Nanobody design against dihydrofolate reductase

Dihydrofolate reductase is the enzyme that reduces dihydrofolate to tetrahydrofolate. The site considered here combines a hydrophobic pocket, lined largely by helices, with neighbouring loops that offer charged side chains, rings and backbone groups.

Target sequence: MAVSLIAALDENFAIGRKGQLPWHLPDDLRWFKELTLGKYVLMGYNTALAIGKALPGRTNLVLSRRHEAPFPGQVTVRSIEEARARADGTGLMVVGGGQVYAEALPVAQRLYLTWVNAAVDGADTFFPGVHFSDWTEVSRTHHKADADHAYDFDMVEYIRTA

Starting nanobody, 118 residues: EVQLVESGGGLVQPGGSLTLSCAASGSISIGSYMAWYRQAPGKKRELVAGILSNGSPDYADSVKGRFTISRDNAKNSVYLQMNSLRAEDTAVYYCAVTEGLFEDYKHWGQGTLVTVSS

Modelled complex:
């Protein structure tokens, strides 16, 4: 059962500000979609609210003690272990927020991290600290700022070192 | 459906200032990105500045320090303060809204012309 985390973060590990992403990077959103389509995605309740609907073509799991998820097509689970069990054979993609990343990181086998060349002022949500000596980088794609992107970024895949 | 109405374009002398405004009608989603693009004759359309609903702005390098983007979520409006205008800022400026944090669905305005000339 592969648990993967997918996130975009700046040089200070910032992932959010006031319940939203701190940047708009369409090609990173495309990579996110490519990596998550057909899979189970796991998110916290506030992340589910911020997305505003169930992500199409994916099974949307919301980590919550509540009976109902915020939107139709989302399903609550009470633990990461329950989410892993539901995703058996398909793969579980953890998509945020910071607390859910922190809970999932110890059991994760892959990281899909987009390193945004930015330093966000006023960030209030952060990706958990990672001991990168425990991880092996297996791919990296550099994306220059362009007509649709204000920042350079690197899309990087890591696997946990045995 | 989201409709965008731009205003504020016009003729201005080099070194002058203009404020562009764009109001969105209808509902726009949480996490929407409102932006100004521009297209000069013979050039590709390019991002000038954008701003998320949380107030996080970004700018093209060519306008940093001269242009300021701001947003009023209650009015579904975005503003571009353009100072120290140069001839190379002459373009049609388009307002755009991209809805959703994880979807790239963009609505465009019809554009407003900014001409910087003596």
């Amino acid at each position: 059962m592969a648990v993967s985390l997918i996130a975009a973060l700046d040089e200070n590990f910032a992932i959010g500000r006031k319940g939203q992403l701190p940047w708009h990077l369409p090609d990173d959103l495309r990579w996110f979609k490519e990596l998550t389509l057909g899979k189970y995605v796991l998110m916290g309740y506030n992340t589910a609210l911020a997305i505003g609907k169930a992500l199409p073509g994916r099974t949307n799991l919301v980590l919550s003690r509540r009976h109902e998820a915020p939107f139709p097509g989302q399903v609550t689970v009470r633990s990461i272990e329950e989410a892993r069990a539901r995703a058996d054979g398909t793969g579980l993609m953890v998509v945020g927020g910071g607390q859910v990343y922190a809970e999932a990181l110890p059991v994760a086998q892959r990281l899909y991290l987009t390193w945004v060349n930015a330093a966000v002022d006023g960030a209030d949500t952060f990706f958990p600290g990672v001991h990168f000596s425990d991880w092996t980088e297996v791919s990296r794609t550099h994306h220059k700022a362009d007509a649709d992107h204000a920042y350079d970024f690197d899309m990087v895949e890591y696997i946990r070192t045995a | 459906e989201v409709q965008l109405v731009e205003s504020g374009g016009g003729l201005v002398q080099p070194g002058g200032s203009l404020t562009l405004s764009c109001a969105a009608s209808g509902s726009i989603s949480i996490g929407s990105y409102m932006a100004w693009y521009r297209q000069a004759p013979g050039k590709k359309r390019e991002l000038v500045a954008g701003i998320l609903s949380n107030g996080s702005p970004d700018y093209a390098d060519s306008v940093k320090g001269r242009f300021t983007i701001s947003r009023d979520n209650a009015k579904n409006s975005v503003y571009l303060q353009m100072n120290s205008l140069r001839a190379e800022d002459t373009a049609v400026y388009y307002c755009a809204v991209t809805e959703g944090l994880f979807e790239d669905y963009k609505h465009w305005g019809q554009g407003t012309l900014v001409t910087v000339s003596s």

All structures and effects described here are computed from models of the binding interface, not measured. Numbering runs sequentially along each chain and follows no antibody scheme.

At the start, the binder's CDR3 reaches the target's L21, L29, F32 and I51, CDR2 lies along the target loop from R17 to W23, and the framework meets the target's A147 and D148. Each candidate is built on and compared with the template, meaning the best design so far.

The first candidate makes two CDR3 swaps, L101I and F102Y. L101 rests on the target's L21 and I51, and F102 sits among the target's L29, F32, I51 and L55. The pair is predicted to diminish binding and is dropped. The model cannot place this binder reliably, so the contacts offer no explanation and neither swap can be singled out.

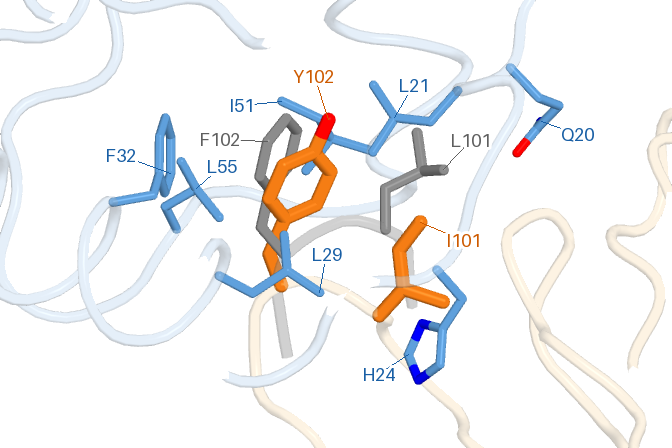
L101I and F102Y near target L21, L29, F32 and I51, with old side chains in gray, new ones in orange and target residues in blue. Here and below, any dashes link polar atoms that lie close in one sampled model; the text follows the consensus of the predictions, so the two can differ.

The next candidate combines L52A in CDR2 with D104P in CDR3. L52 lies against the target's P22 and W23, while D104 only grazes the target's H24, P26 and R30. Predicted binding gets a large boost, and this becomes the template. The new residues touch little: A52 brushes target L21, and P104 target H24. Elsewhere, binder I30 gains a backbone hydrogen bond to target Q20 and contact with L49, and binder Y33 reaches target W23, though binder D58 leaves target A150. A smaller residue at 52 may let the binder settle closer, and proline may stiffen CDR3, but their contributions cannot be separated.

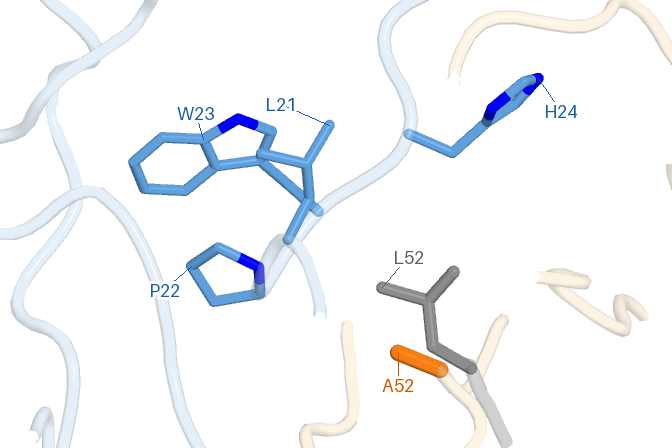
L52A beside target L21, P22, W23 and H24.

G31F in CDR1 is then paired with N54G in CDR2. G31 lightly touches the target's Q20 and A50, whereas N54 both hydrogen bonds to and leans on the target's R17 and Q20. Together the swaps are predicted to diminish binding sharply, and the template stands. No dependable pose emerges to show whether the added ring or the removed amide is responsible.

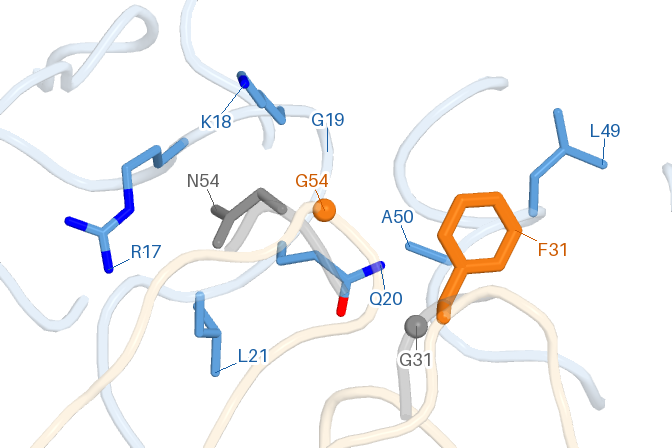
G31F and N54G near target R17, Q20, L49 and A50.

Another candidate carries G31F alone, replacing the glycine beside the target's Q20 and A50. Predicted binding is greatly diminished, so the swap is discarded. Again there is no reliable pose, but G31F alone is enough to produce a large loss. There may be no room for a ring here, or the loop may need glycine's backbone freedom.

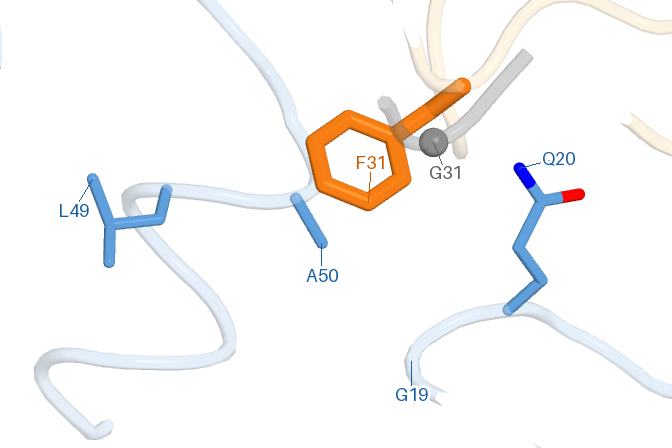
G31F near target G19, Q20, L49 and A50.

Y59T in CDR2 comes with F102H in CDR3. Y59 skims the target's A150, and F102 is now surrounded by the target's L21, L29, F32, I51 and V95. The combination is expected to diminish binding severely and is not kept. The binder's placement is uncertain. Histidine, being smaller and more polar, plausibly suits the oily pocket poorly, although Y59T may also contribute.

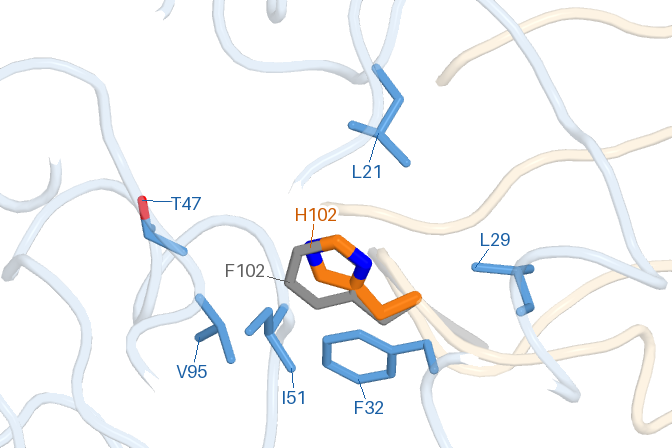
F102H among target L21, L29, F32, I51 and V95.

F102Y is tried by itself, changing the same ring held between the target's L21, L29, F32, I51 and V95. It is predicted to boost binding and joins the template. Y102 keeps most of that packing and adds a hydrogen bond to the backbone of V95. Target L29 now meets binder P104 instead, and binder D58 gains contact with target W23. Tyrosine probably works by filling the pocket while offering its hydroxyl to a backbone partner. Its earlier appearance involved both a different template and a second swap.

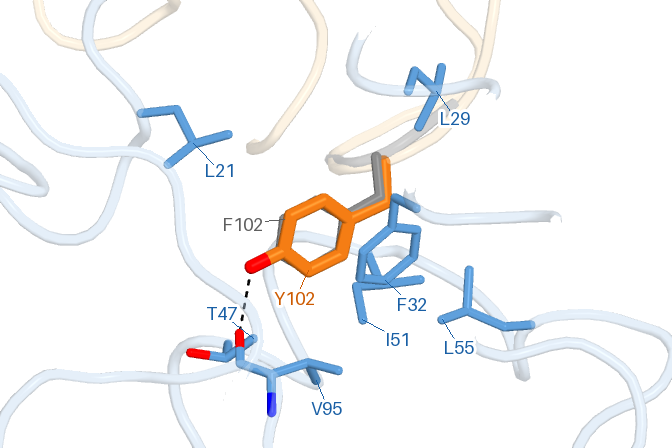
F102Y among target L21, L29, F32, I51 and V95.

On this template, G31F again replaces the CDR1 glycine that grazes the target's Q20 and A50. The swap strongly diminishes predicted binding, and glycine stays. With no trustworthy pose, crowding or loop strain remains only a likely cause.

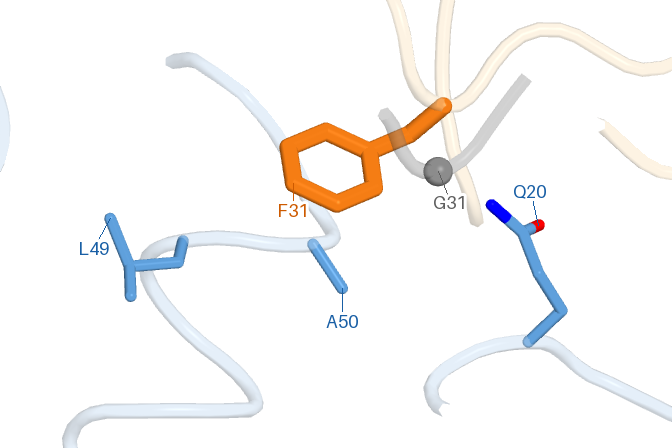
G31F beside target Q20, L49 and A50.

T98L alters a CDR3 threonine that rests against the target's H24. Binding is predicted to diminish greatly, so T98 is retained. The model finds no convincing arrangement for the complex. Leucine is longer and has no hydroxyl, so it might crowd H24 or disturb the base of CDR3.

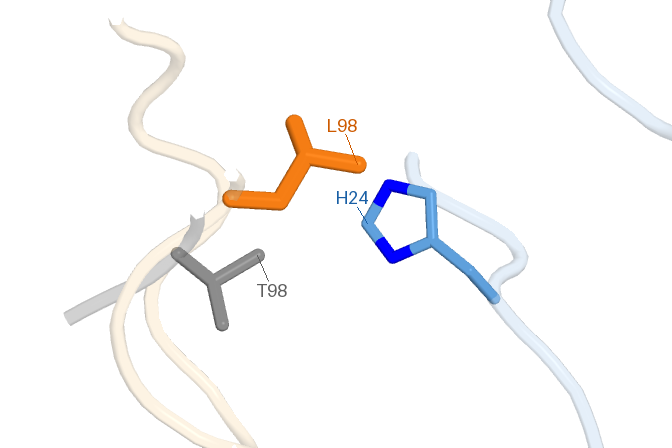
T98L next to target H24.

L101W changes the CDR3 leucine that contacts the target's L21, A50 and I51 and shares a backbone hydrogen bond with A50. The computed result is much diminished binding, and the template is unchanged. W101 touches the same residues but loses the hydrogen bond. Binder I30 also parts from target L49, binder D58 from target W23, and binder Y102 from its packing against target V95. The bulky indole seems to push the binder out of its close fit.

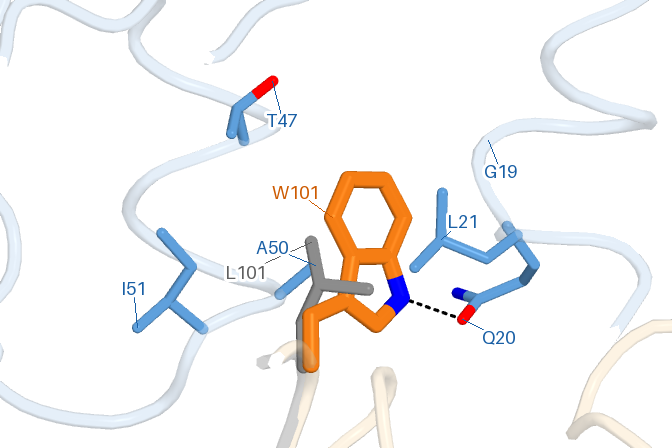
L101W near target L21, T47, A50 and I51.

In CDR2, D58N replaces an aspartate that lies against the target's W23 and Y151 and hydrogen bonds to Y151. This swap is predicted to diminish binding and is left behind. N58 touches target A150 and Y151 but lacks the hydrogen bond and the W23 contact. Binder S56 gains a hydrogen bond to target R17, while binder L47 and N54 lose packing against target A150 and R17, respectively. The carboxylate is probably the better acceptor for the tyrosine hydroxyl.

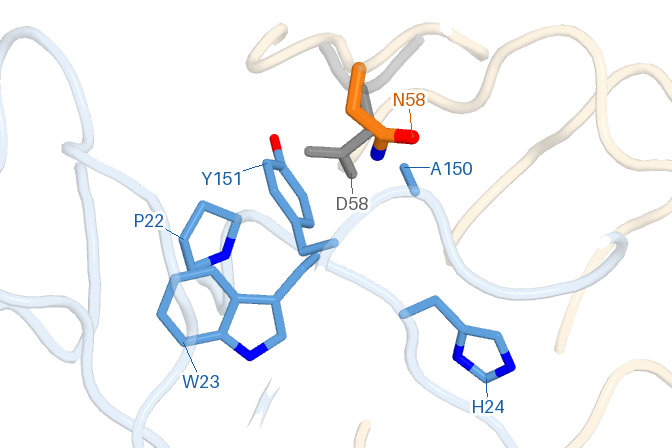
D58N near target W23, A150 and Y151.

I30S changes a CDR1 isoleucine that nestles against the target's L49 and A50 while its backbone hydrogen bonds to target Q20. Modelled binding diminishes steeply, and I30 stays. Serine preserves the backbone bond but loses the packing, which suggests that the hydrophobic side chain is what matters here.

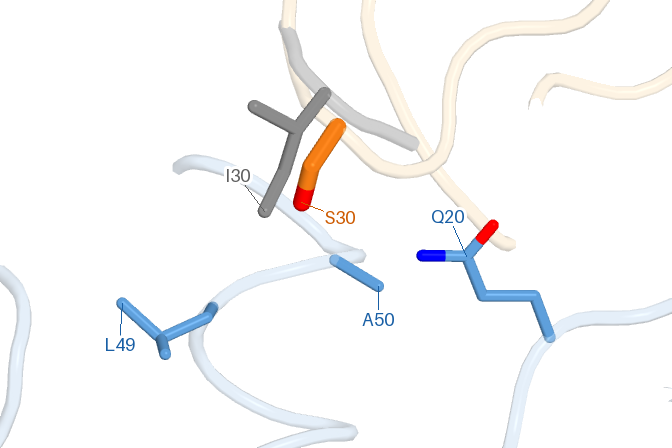
I30S beside target Q20, L49 and A50.

N54G is now made alone. The CDR2 asparagine leans on the target's R17 and Q20, hydrogen bonds to the backbone of R17, and also bonds to R17 through its own backbone. The swap boosts predicted binding and is carried forward. G54 retains its backbone bond to R17, and binder S56 gains a hydrogen bond to the backbone of target P22, although binder I30 loses its bond to target Q20. Glycine may let CDR2 turn more comfortably along the target loop. The earlier loss with G31F and N54G together therefore probably came from G31F.

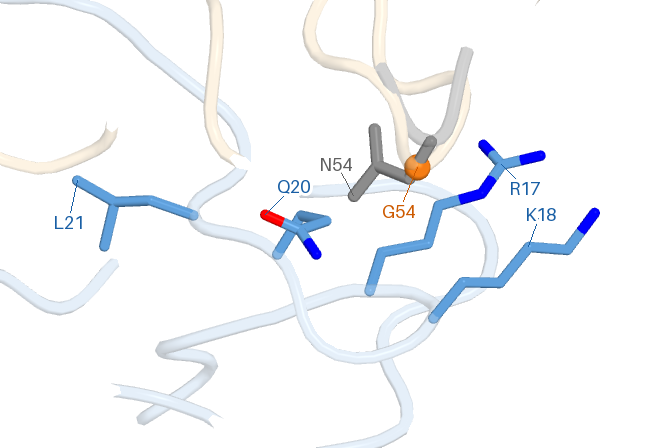
N54G near target R17, K18, Q20 and L21.

With G54 in place, a candidate revisits G31F, where the glycine still just reaches the target's Q20 and A50. It is predicted to diminish binding heavily and is rejected. The pose is again unresolved. The same result on different templates points to a local need for a small or flexible residue.

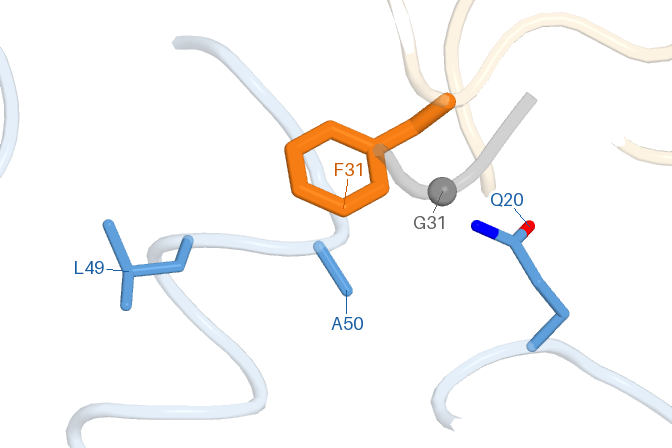
G31F with target Q20, L49 and A50.

L101I is also tried alone, at the leucine that touches the target's L21, A50 and I51 and bonds to the backbone of A50. Predicted binding is essentially unchanged, so the template keeps leucine. I101 preserves all those contacts. Binder I30 regains its bond to target Q20, and binder Y102 trades packing against target V95 for L55. Meanwhile, binder S29 loses a hydrogen bond to target A50, and binder E99 a salt bridge to target K53. A similarly sized aliphatic residue appears to fit, with the surrounding changes roughly cancelling.

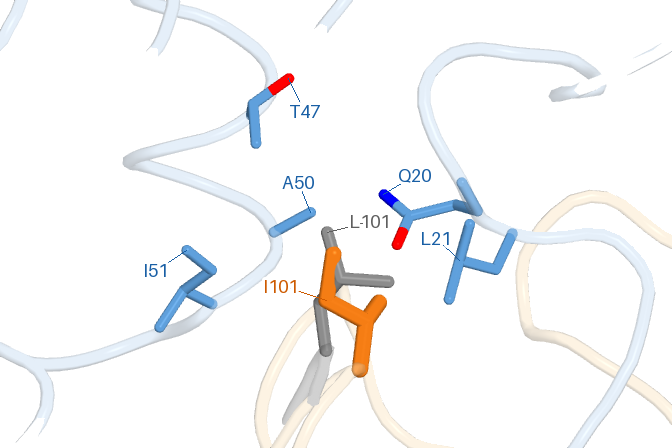
L101I near target L21, T47, A50 and I51.

S53L and S56T are made together in CDR2. S53 has only glancing contact with the target's Q20, while S56 sits against target P22 and hydrogen bonds to its backbone. The pair diminishes predicted binding and is not adopted. L53 gains packing and a backbone hydrogen bond with Q20, to which binder I30 also bonds again. T56, however, merely brushes the target's R17, P22 and V120, and binder A52 and D58 lose their packing against target P22 and W23, respectively. Loosening this stretch may outweigh the gains at Q20, though neither swap is tested alone.

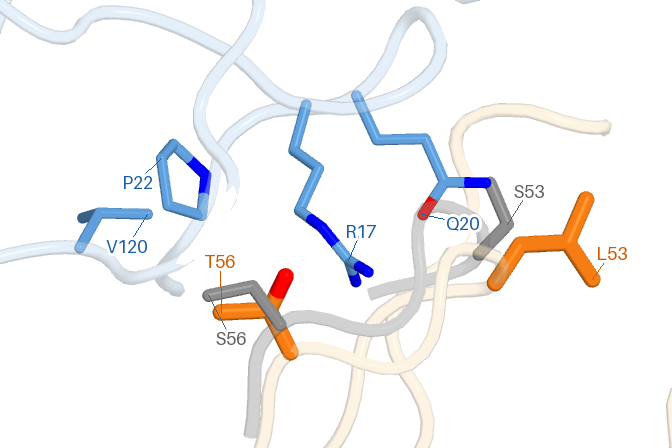
S53L and S56T near target R17, Q20, P22 and V120.

The best design overall is the N54G candidate, which also carries L52A, F102Y and D104P. Together these swaps are predicted to boost binding greatly over the start, and the interface is modelled with confidence.

Final sequence: EVQLVESGGGLVQPGGSLTLSCAASGSISIGSYMAWYRQAPGKKRELVAGIASGGSPDYADSVKGRFTISRDNAKNSVYLQMNSLRAEDTAVYYCAVTEGLYEPYKHWGQGTLVTVSS

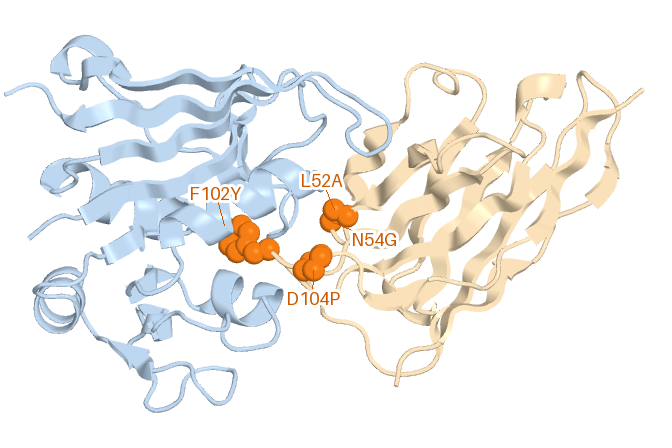
The final complex, with the target in pale blue, the binder in pale orange and side chains that differ from the start as orange spheres.

Against this target, the predictions favor a CDR3 that fills the hydrophobic pocket. Tyrosine does best of the residues tried at binder position 102, packing among the target's L29, F32, I51 and V95 and bonding to the backbone of V95. Position 101 suits leucine or, on the final template, isoleucine. Around them, binder T98 rests on target H24, and binder E99 and E103 form salt bridges with target K53.

In CDR2 the predictions favor small residues along the target's R17 to P22 stretch: G54, S56 and A52, the last supported only in combination with P104. They also favor aspartate at 58 to bond with target Y151, and a hydrophobic I30 beside glycine at 31 in CDR1. The binder's Y33 covers target W23 and H24, and its framework Y37, E46 and L47 hold the target's A147 to A150 loop, though these positions are not varied. The swaps to avoid are those that add bulk at 31, 98 or 101, make 30 small and polar, or neutralize 58, along with the pairs Y59T with F102H and S53L with S56T.